User: The target is an autophagy-related protein from Pentapetalae: MGKATAKRFKEEFTLEQRVQESRDMIAKHPDRVPVVAERYKKSDLPDLDKKKFLVPRDMPVGQFIRTLSGRLGVDPGKAMFVFVGNTLPQISSTIESVYNSYKEEDGFLYMCYGTENTFGSL

The starting nanobody, numbered sequentially along its chain, is: EVQLVESGGGLVQPGGSLRLSCVGSGRLDSADAMGWYRQAPGQEPEFLARIESDGSTKYADSVKGRFTISRDLAKSTVYLQMDYLKPEDTAVYYCNAIFRRLRIAAWGQGTQVTVSS

Co-folded model of the target and the binder:
């Protein structure tokens, strides 16, 4: 019996739906940017129930990681990373700067989360 | 705020050596661990080495015996000595600092290492 893989946001919604959603989110909240956060495929962390976030433009990446760790109940003995594309953003970068550099054609910034063990550190 | 800056990358011939440095600004002495990772184009990041606050170290099997992590806490610096370099070691090398209490890893921007004739 194969395991069902949780659907990615891009598999769940068409490009047209995602474009309209990101535009609506930005129009309602111009001081924020739309972010989709999903589990890195090799991480042992749980999937988020809620994948979409409206994140203040001036929020540092590190603060957003702390928000995710709280929602996920990450063990205090572990440190989280986020991936954006093939990049590990600096925690001092603002979400706005990362959004402007890496947002996708649908207007969302996509992040994957994992822990320090994700890349073979054990 | 902790910022990390890697240096010491460059072009080296196969069999050569490089020493990478990672200088931290801020409170690097409060980090629970410091480490090195690398990422080749089109590949996922790969763990290489970690040094814990108690001085204990761990290495990925792919680099054990060739790479050595060390640190100088007075200079807020972690090092990666790389010996017997091979073309497959070509990558961008990143250092990190782990703050488990905060559940955050800080990363540098990377330094390019190219092993080629």
């Amino acid at each position: 019996m194969g395991k069902a893989t949780a659907k990615r946001f891009k598999e769940e919604f068409t490009l047209e739906q995602r474009v309209q959603e990101s535009r609506d989110m930005i129009a309602k909240h111009p001081d924020r940017v739309p972010v989709v956060a999903e589990r890195y495929k090799k991480s042992d962390l749980p999937d988020l129930d809620k994948k979409k976030f409206l994140v203040p433009r001036d929020m540092p990446v590190g603060q957003f990681i702390r928000t995710l760790s709280g929602r996920l109940g990450v063990d205090p003995g572990k440190a989280m990373f986020v991936f954006v594309g093939n990049t590990l953003p600096q925690i001092s970068s603002t979400i706005e700067s990362v959004y402007n550099s890496y947002k996708e054609e649908d207007g969302f910034l996509y992040m994957c989360y994992g822990t320090e063990n994700t890349f073979g550190s054990l | 705020e902790v910022q990390l800056v890697e240096s010491g990358g460059g072009l080296v011939q196969p069999g050569g050596s490089l020493r990478l440095s990672c200088v931290g600004s801020g409170r690097l002495d409060s980090a629970d661990a410091m480490g090195w990772y690398r990422q080749a184009p089109g590949q996922e990041p790969e763990f290489l080495a970690r040094i814990e606050s108690d001085g204990s170290t761990k290495y990925a099997d792919s680099v054990k015996g060739r790479f050595t992590i060390s640190r100088d806490l007075a200079k807020s610096t972690v090092y990666l000595q790389m010996d017997y370099l091979k073309p497959e070691d070509t990558a961008v090398y990143y250092c990190n600092a782990i703050f488990r209490r905060l559940r955050i890893a800080a990363w540098g921007q990377g330094t390019q290492v190219t092993v080629s004739s």

All structures here are computed rather than measured, as is every verdict on whether a replacement helps binding, harms it or leaves it alone.

In the first step, what do I98V and I104P in the binder's CDR3 do?

Advisor: They are predicted to weaken binding greatly. I98 rests against target E116, and I104 against target G62, R66 and I91. The variant has no reliable pose, so its contacts are unknown, but proline may distort this stretch of backbone. The starting design remains the template.

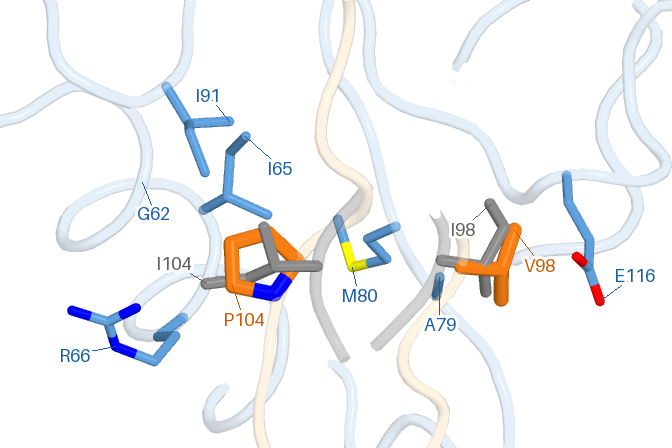
I104P and I98V near target G62, R66, I91 and E116, with old side chains gray, new ones orange and target residues blue. Dashes in these pictures mark polar contacts in a single prediction; the text goes by what most predictions agree on, which may be fewer bonds.

User: What about R50N in CDR2 with R103W in CDR3?

Advisor: The pair underperforms in silico and is dropped. N50 loses the arginine's hydrogen bond to target S121. W103 still lies against target S69, V74 and P76 and keeps the backbone pairing with M80, but no longer bonds to the V74 backbone. Either polar loss could matter.

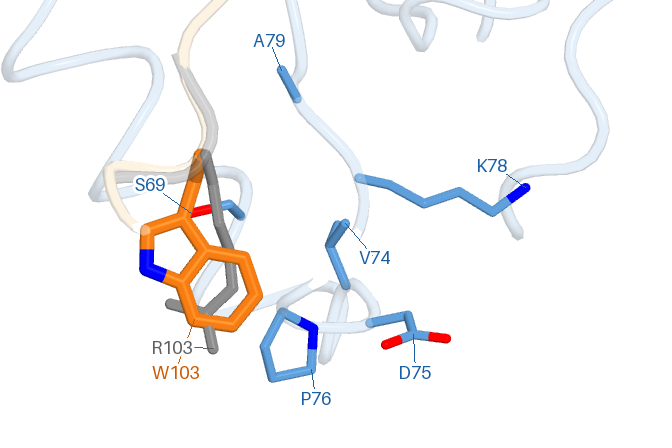
R103W beside target S69, V74 and P76.

User: And R100K with L102W?

Advisor: The modelled interaction is about unchanged, so the template stays. K100 still touches target G77 but gives up the hydrogen bond to its backbone and the salt bridge to E116. W102 only grazes target R66, to which the leucine's backbone was bonded. Binder E1 gains contact with target S92, though the contacts don't show why the losses cost so little.

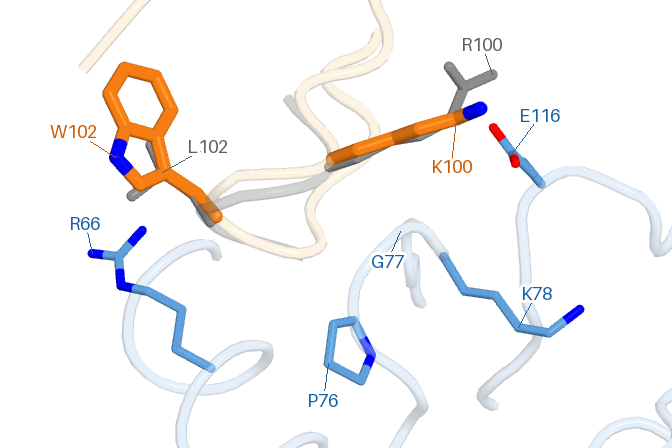
R100K and L102W near target R66, G77 and E116.

User: How do N96L and I104T fare in CDR3?

Advisor: The modelled interaction gets weaker, and neither is kept. L96 gains contact with target F81, but the smaller, polar T104 only brushes I65, A79, M80 and I91, where isoleucine packed on G62, R66 and I91. The binder's framework gains contacts with target L88 and F119, while polar links to E116, K42 and S121 disappear. Looser packing at 104 may contribute.

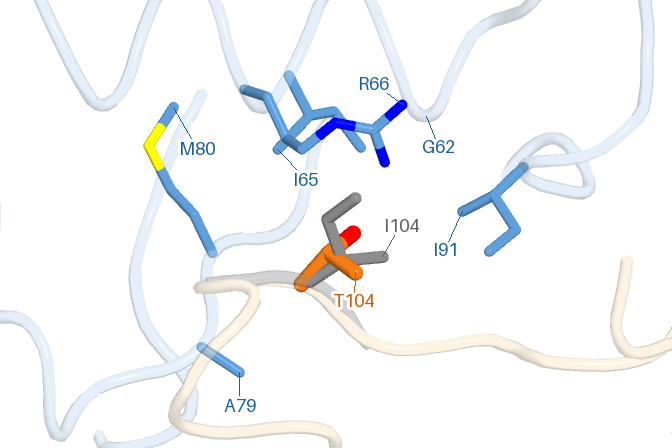
I104T among target G62, I65, R66 and I91.

User: What happens with I98Y and R100D?

Advisor: They are predicted to weaken binding and are discarded. No dependable pose emerges. Both original residues contact target E116, so charge repulsion from D100 or crowding by Y98 is plausible.

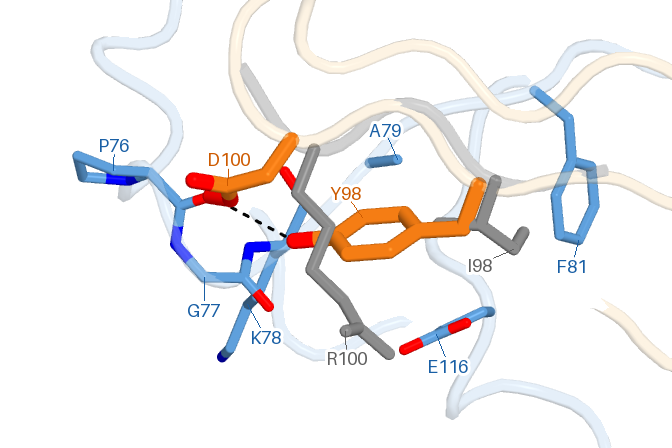
R100D and I98Y near target G77, F81 and E116.

User: And R100Y with L102N?

Advisor: This pair outperforms by a wide margin in silico and becomes the template. Y100 spreads across the target loop at G77, K78 and A79, and hydrogen-bonds to E116 in place of the salt bridge. N102 makes only glancing contact with target R66, while binder E1 gains a salt bridge to R66 and packing on I91 and S92. Binder R50 loses its bond to target S121, and R103 its packing on V74. A ring with a polar tip may suit this loop, though neither replacement is tested alone.

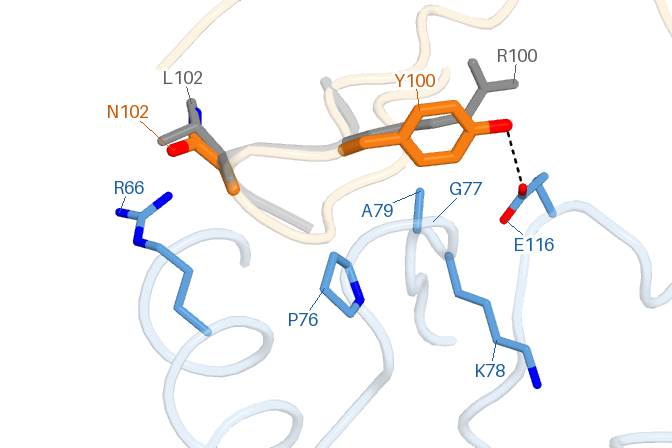
R100Y and L102N near target R66, G77, K78, A79 and E116.

User: From that template, what do R50F and Y100L do?

Advisor: The modelled interaction gets much weaker, so both are rejected. In the template, R50 lies against target L122. The variant cannot be placed with confidence, but leucine's side chain could not reproduce the hydrogen bond from Y100 to target E116.

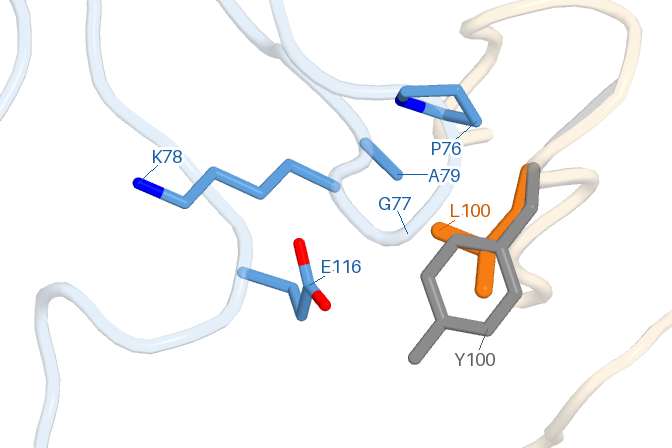
Y100L laid onto the template's pose, near target G77, K78, A79 and E116.

User: What about Y100R with R103M?

Advisor: They underperform badly in silico and are left behind. R100 recovers its links to target G77 and E116 but leaves K78 and A79 uncovered. M103 keeps the backbone pairing with target M80, yet cannot replace the arginine's hydrogen bonds to the V74 and D75 backbone. Binder E1 also loses its new contacts.

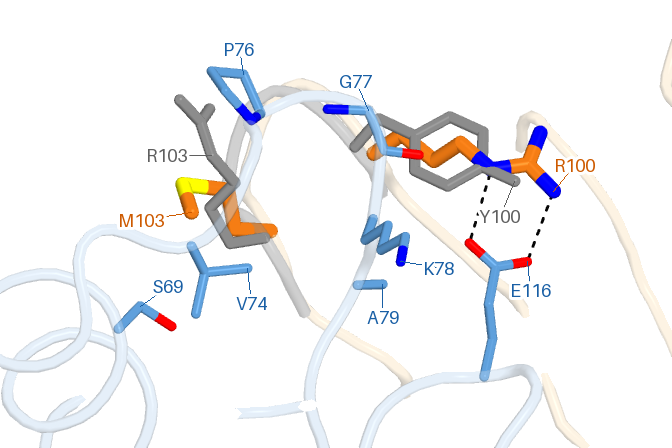
R103M and Y100R near target V74, P76, G77 and E116.

User: And N102L with R103M?

Advisor: This too is predicted to weaken binding sharply, and the template stands. L102 skims target R66 just as asparagine does. M103 again lacks the bonds to target V74 and D75, and binder E1 lets go of target R66 and I91. Since Y100 is present, this points toward R103, although the reversal at 102 could share the blame.

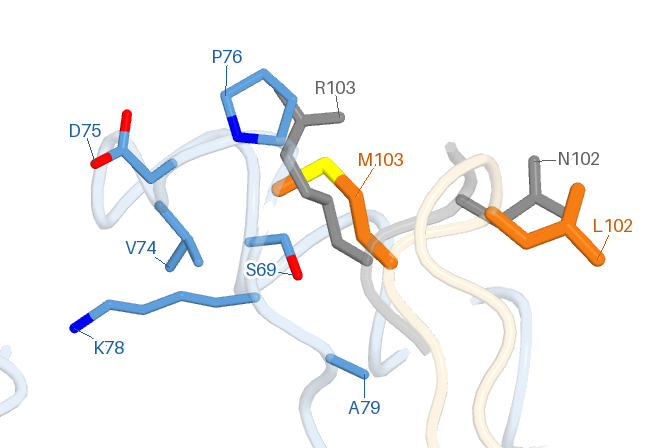
R103M and N102L, with target S69, V74, D75 and P76.

User: How does R50G do with A106E in CDR3?

Advisor: The modelled interaction becomes far weaker, and the pair is dropped. G50 has hardly any contact with target L122. E106 still lies on target I91, but puts a charge against a hydrophobic side chain, which may be costly. Binder R103 also loses target D75, and E1 loses S92.

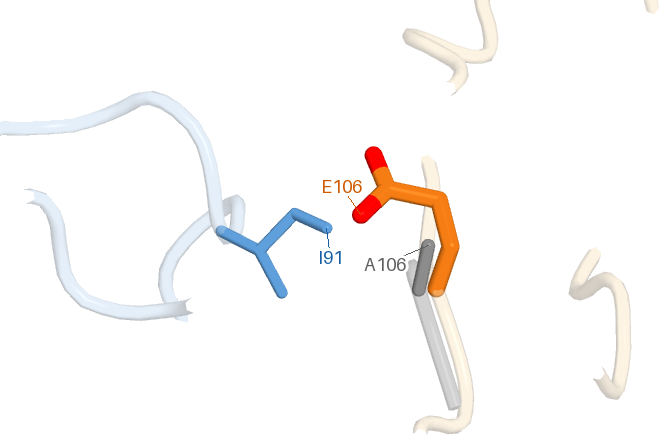
A106E beside target I91.

User: What comes of Y100R and I104Y?

Advisor: The variant underperforms heavily in silico and is not kept. R100 forms a salt bridge with target E116 but again misses K78 and A79. Y104 touches target I65 and I91 while losing G62 and R66, so the ring may fit poorly against that helix. Binder E1 also loses target R66 and I91.

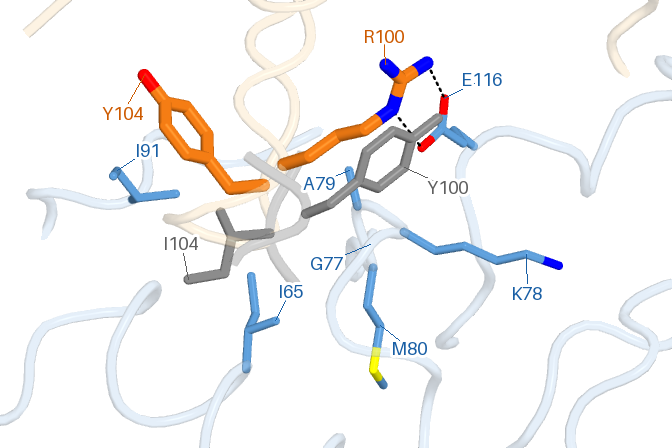
Y100R and I104Y near target I65, G77, I91 and E116.

User: And K58R in CDR2 with Y100N?

Advisor: Binding is predicted to weaken, so the template holds. K58 rests on target L122, whereas R58 finds no lasting partner. N100 contacts only target G77, apparently too short to span the loop and reach E116. Binder R103 loses target D75 as well.

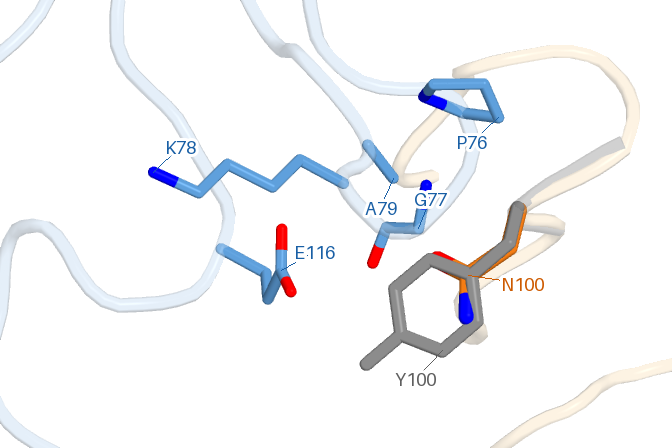
Y100N near target G77, K78, A79 and E116.

User: What do I104S and A105V do in CDR3?

Advisor: They make the modelled interaction much weaker and are discarded. V105 keeps the alanine's backbone pairing with target M80 and packing on F81, and adds A79. S104, however, loses target G62 and I91 and makes only faint contacts. As with threonine, a small polar residue probably underfills this site.

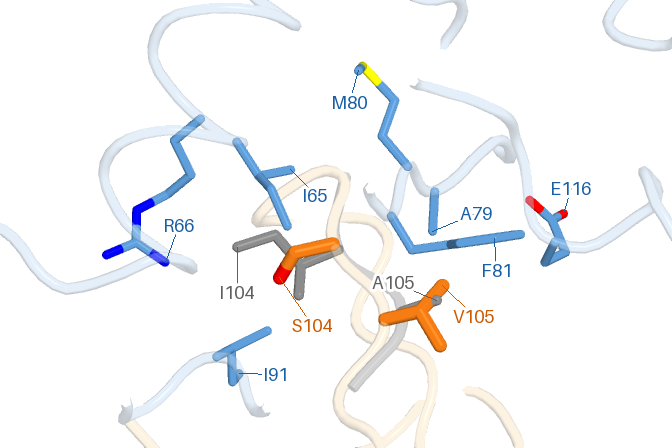
A105V and I104S near target I65, A79, M80, F81 and I91.

User: What about R50M and K58F?

Advisor: They are predicted to weaken binding considerably, and neither stays. Both original side chains lie against target L122, at the end of the chain. The variant has no trustworthy pose, so contacts cannot explain the result.

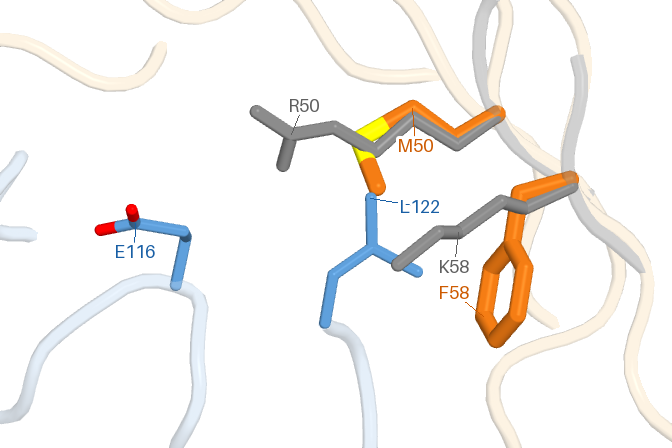
K58F and R50M laid onto the template's pose, with target E116 and L122.

User: And Y100W with I104F?

Advisor: The pair underperforms severely in silico and is set aside. Without a credible pose, I can only suggest that larger rings crowd the target's G77 loop or the site between G62, R66 and I91.

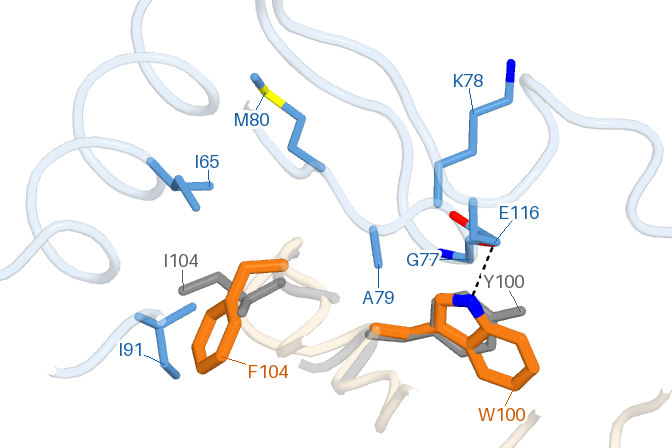
Y100W and I104F near target I65, G77, K78, I91 and E116.

User: How do I98G and A105P fare?

Advisor: The modelled interaction gets far weaker, leaving the template in place. The pose is uncertain, but glycine removes the side chain that rests on target A79 and E116. Proline lacks a backbone NH, which could disrupt the pairing of binder position 105 with target M80.

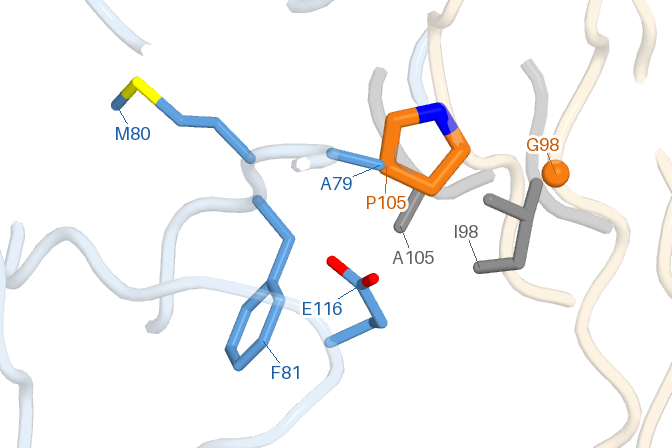
A105P and I98G laid onto the template's pose, near target A79, M80, F81 and E116.

User: What about Y100H with A105I?

Advisor: They are predicted to strengthen binding, and both enter the template. H100 keeps the packing on target G77 and K78 and the hydrogen bond to E116, and adds a bond to the G77 backbone. It gives up A79, which I105 now covers along with M80, F81 and E116, while preserving the backbone pairing. Binder I104 gains target I65, although F47 loses G120 and R103 loses D75. The two replacements appear complementary, but their shares cannot be separated.

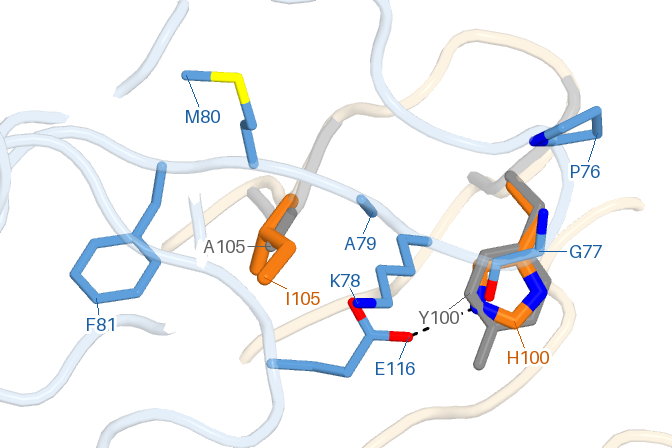
Y100H and A105I near target G77, K78, A79, M80, F81 and E116.

User: Which design is best overall, and what does this target want?

Advisor: The best carries R100H, L102N and A105I relative to the start: EVQLVESGGGLVQPGGSLRLSCVGSGRLDSADAMGWYRQAPGQEPEFLARIESDGSTKYADSVKGRFTISRDLAKSTVYLQMDYLKPEDTAVYYCNAIFHRNRIIAWGQGTQVTVSS

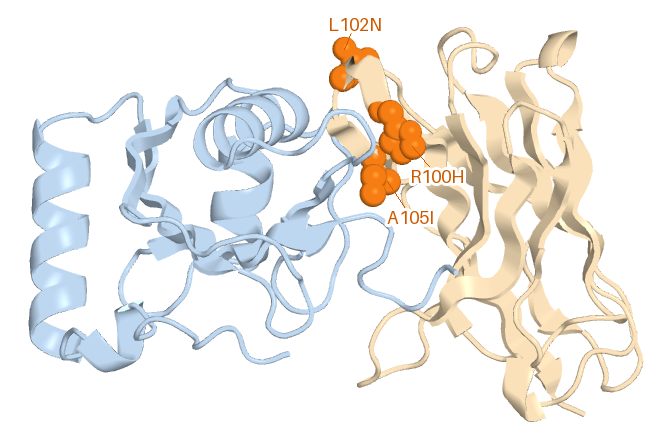
The whole final complex, with the target pale blue, the binder pale orange and side chains that differ from the start as orange spheres.

It far outperforms the start in silico, though its modelled interface is only moderately confident. Because replacements come in pairs, preferences at single positions are inferences.

The predictions favor a CDR3 whose backbone pairs with target M80 through binder positions 103 and 105. They favor arginine at 103 to bond to the target's V74 backbone, isoleucine at 104 between G62, I65 and I91, and a hydrophobic residue such as isoleucine at 105 over A79 and F81. Position 100 does best with histidine or tyrosine, rings that lie on the target's G77 loop and hydrogen-bond to E116. N102 accompanies the gains without a clear contact of its own.

Around this core, the best design retains I98 on target E116, A106 on I91 and K58 on L122. Its framework residues Y37, P45 and W107 cover the hydrophobic target residues F81, F83, L88 and F119, while E1 and E44 form salt bridges with target R66 and K42.

The predictions argue against proline at binder positions 104 or 105, small polar or aromatic residues at 104, acidic residues at 100 or 106, and replacing I98, R50, K58 or R103.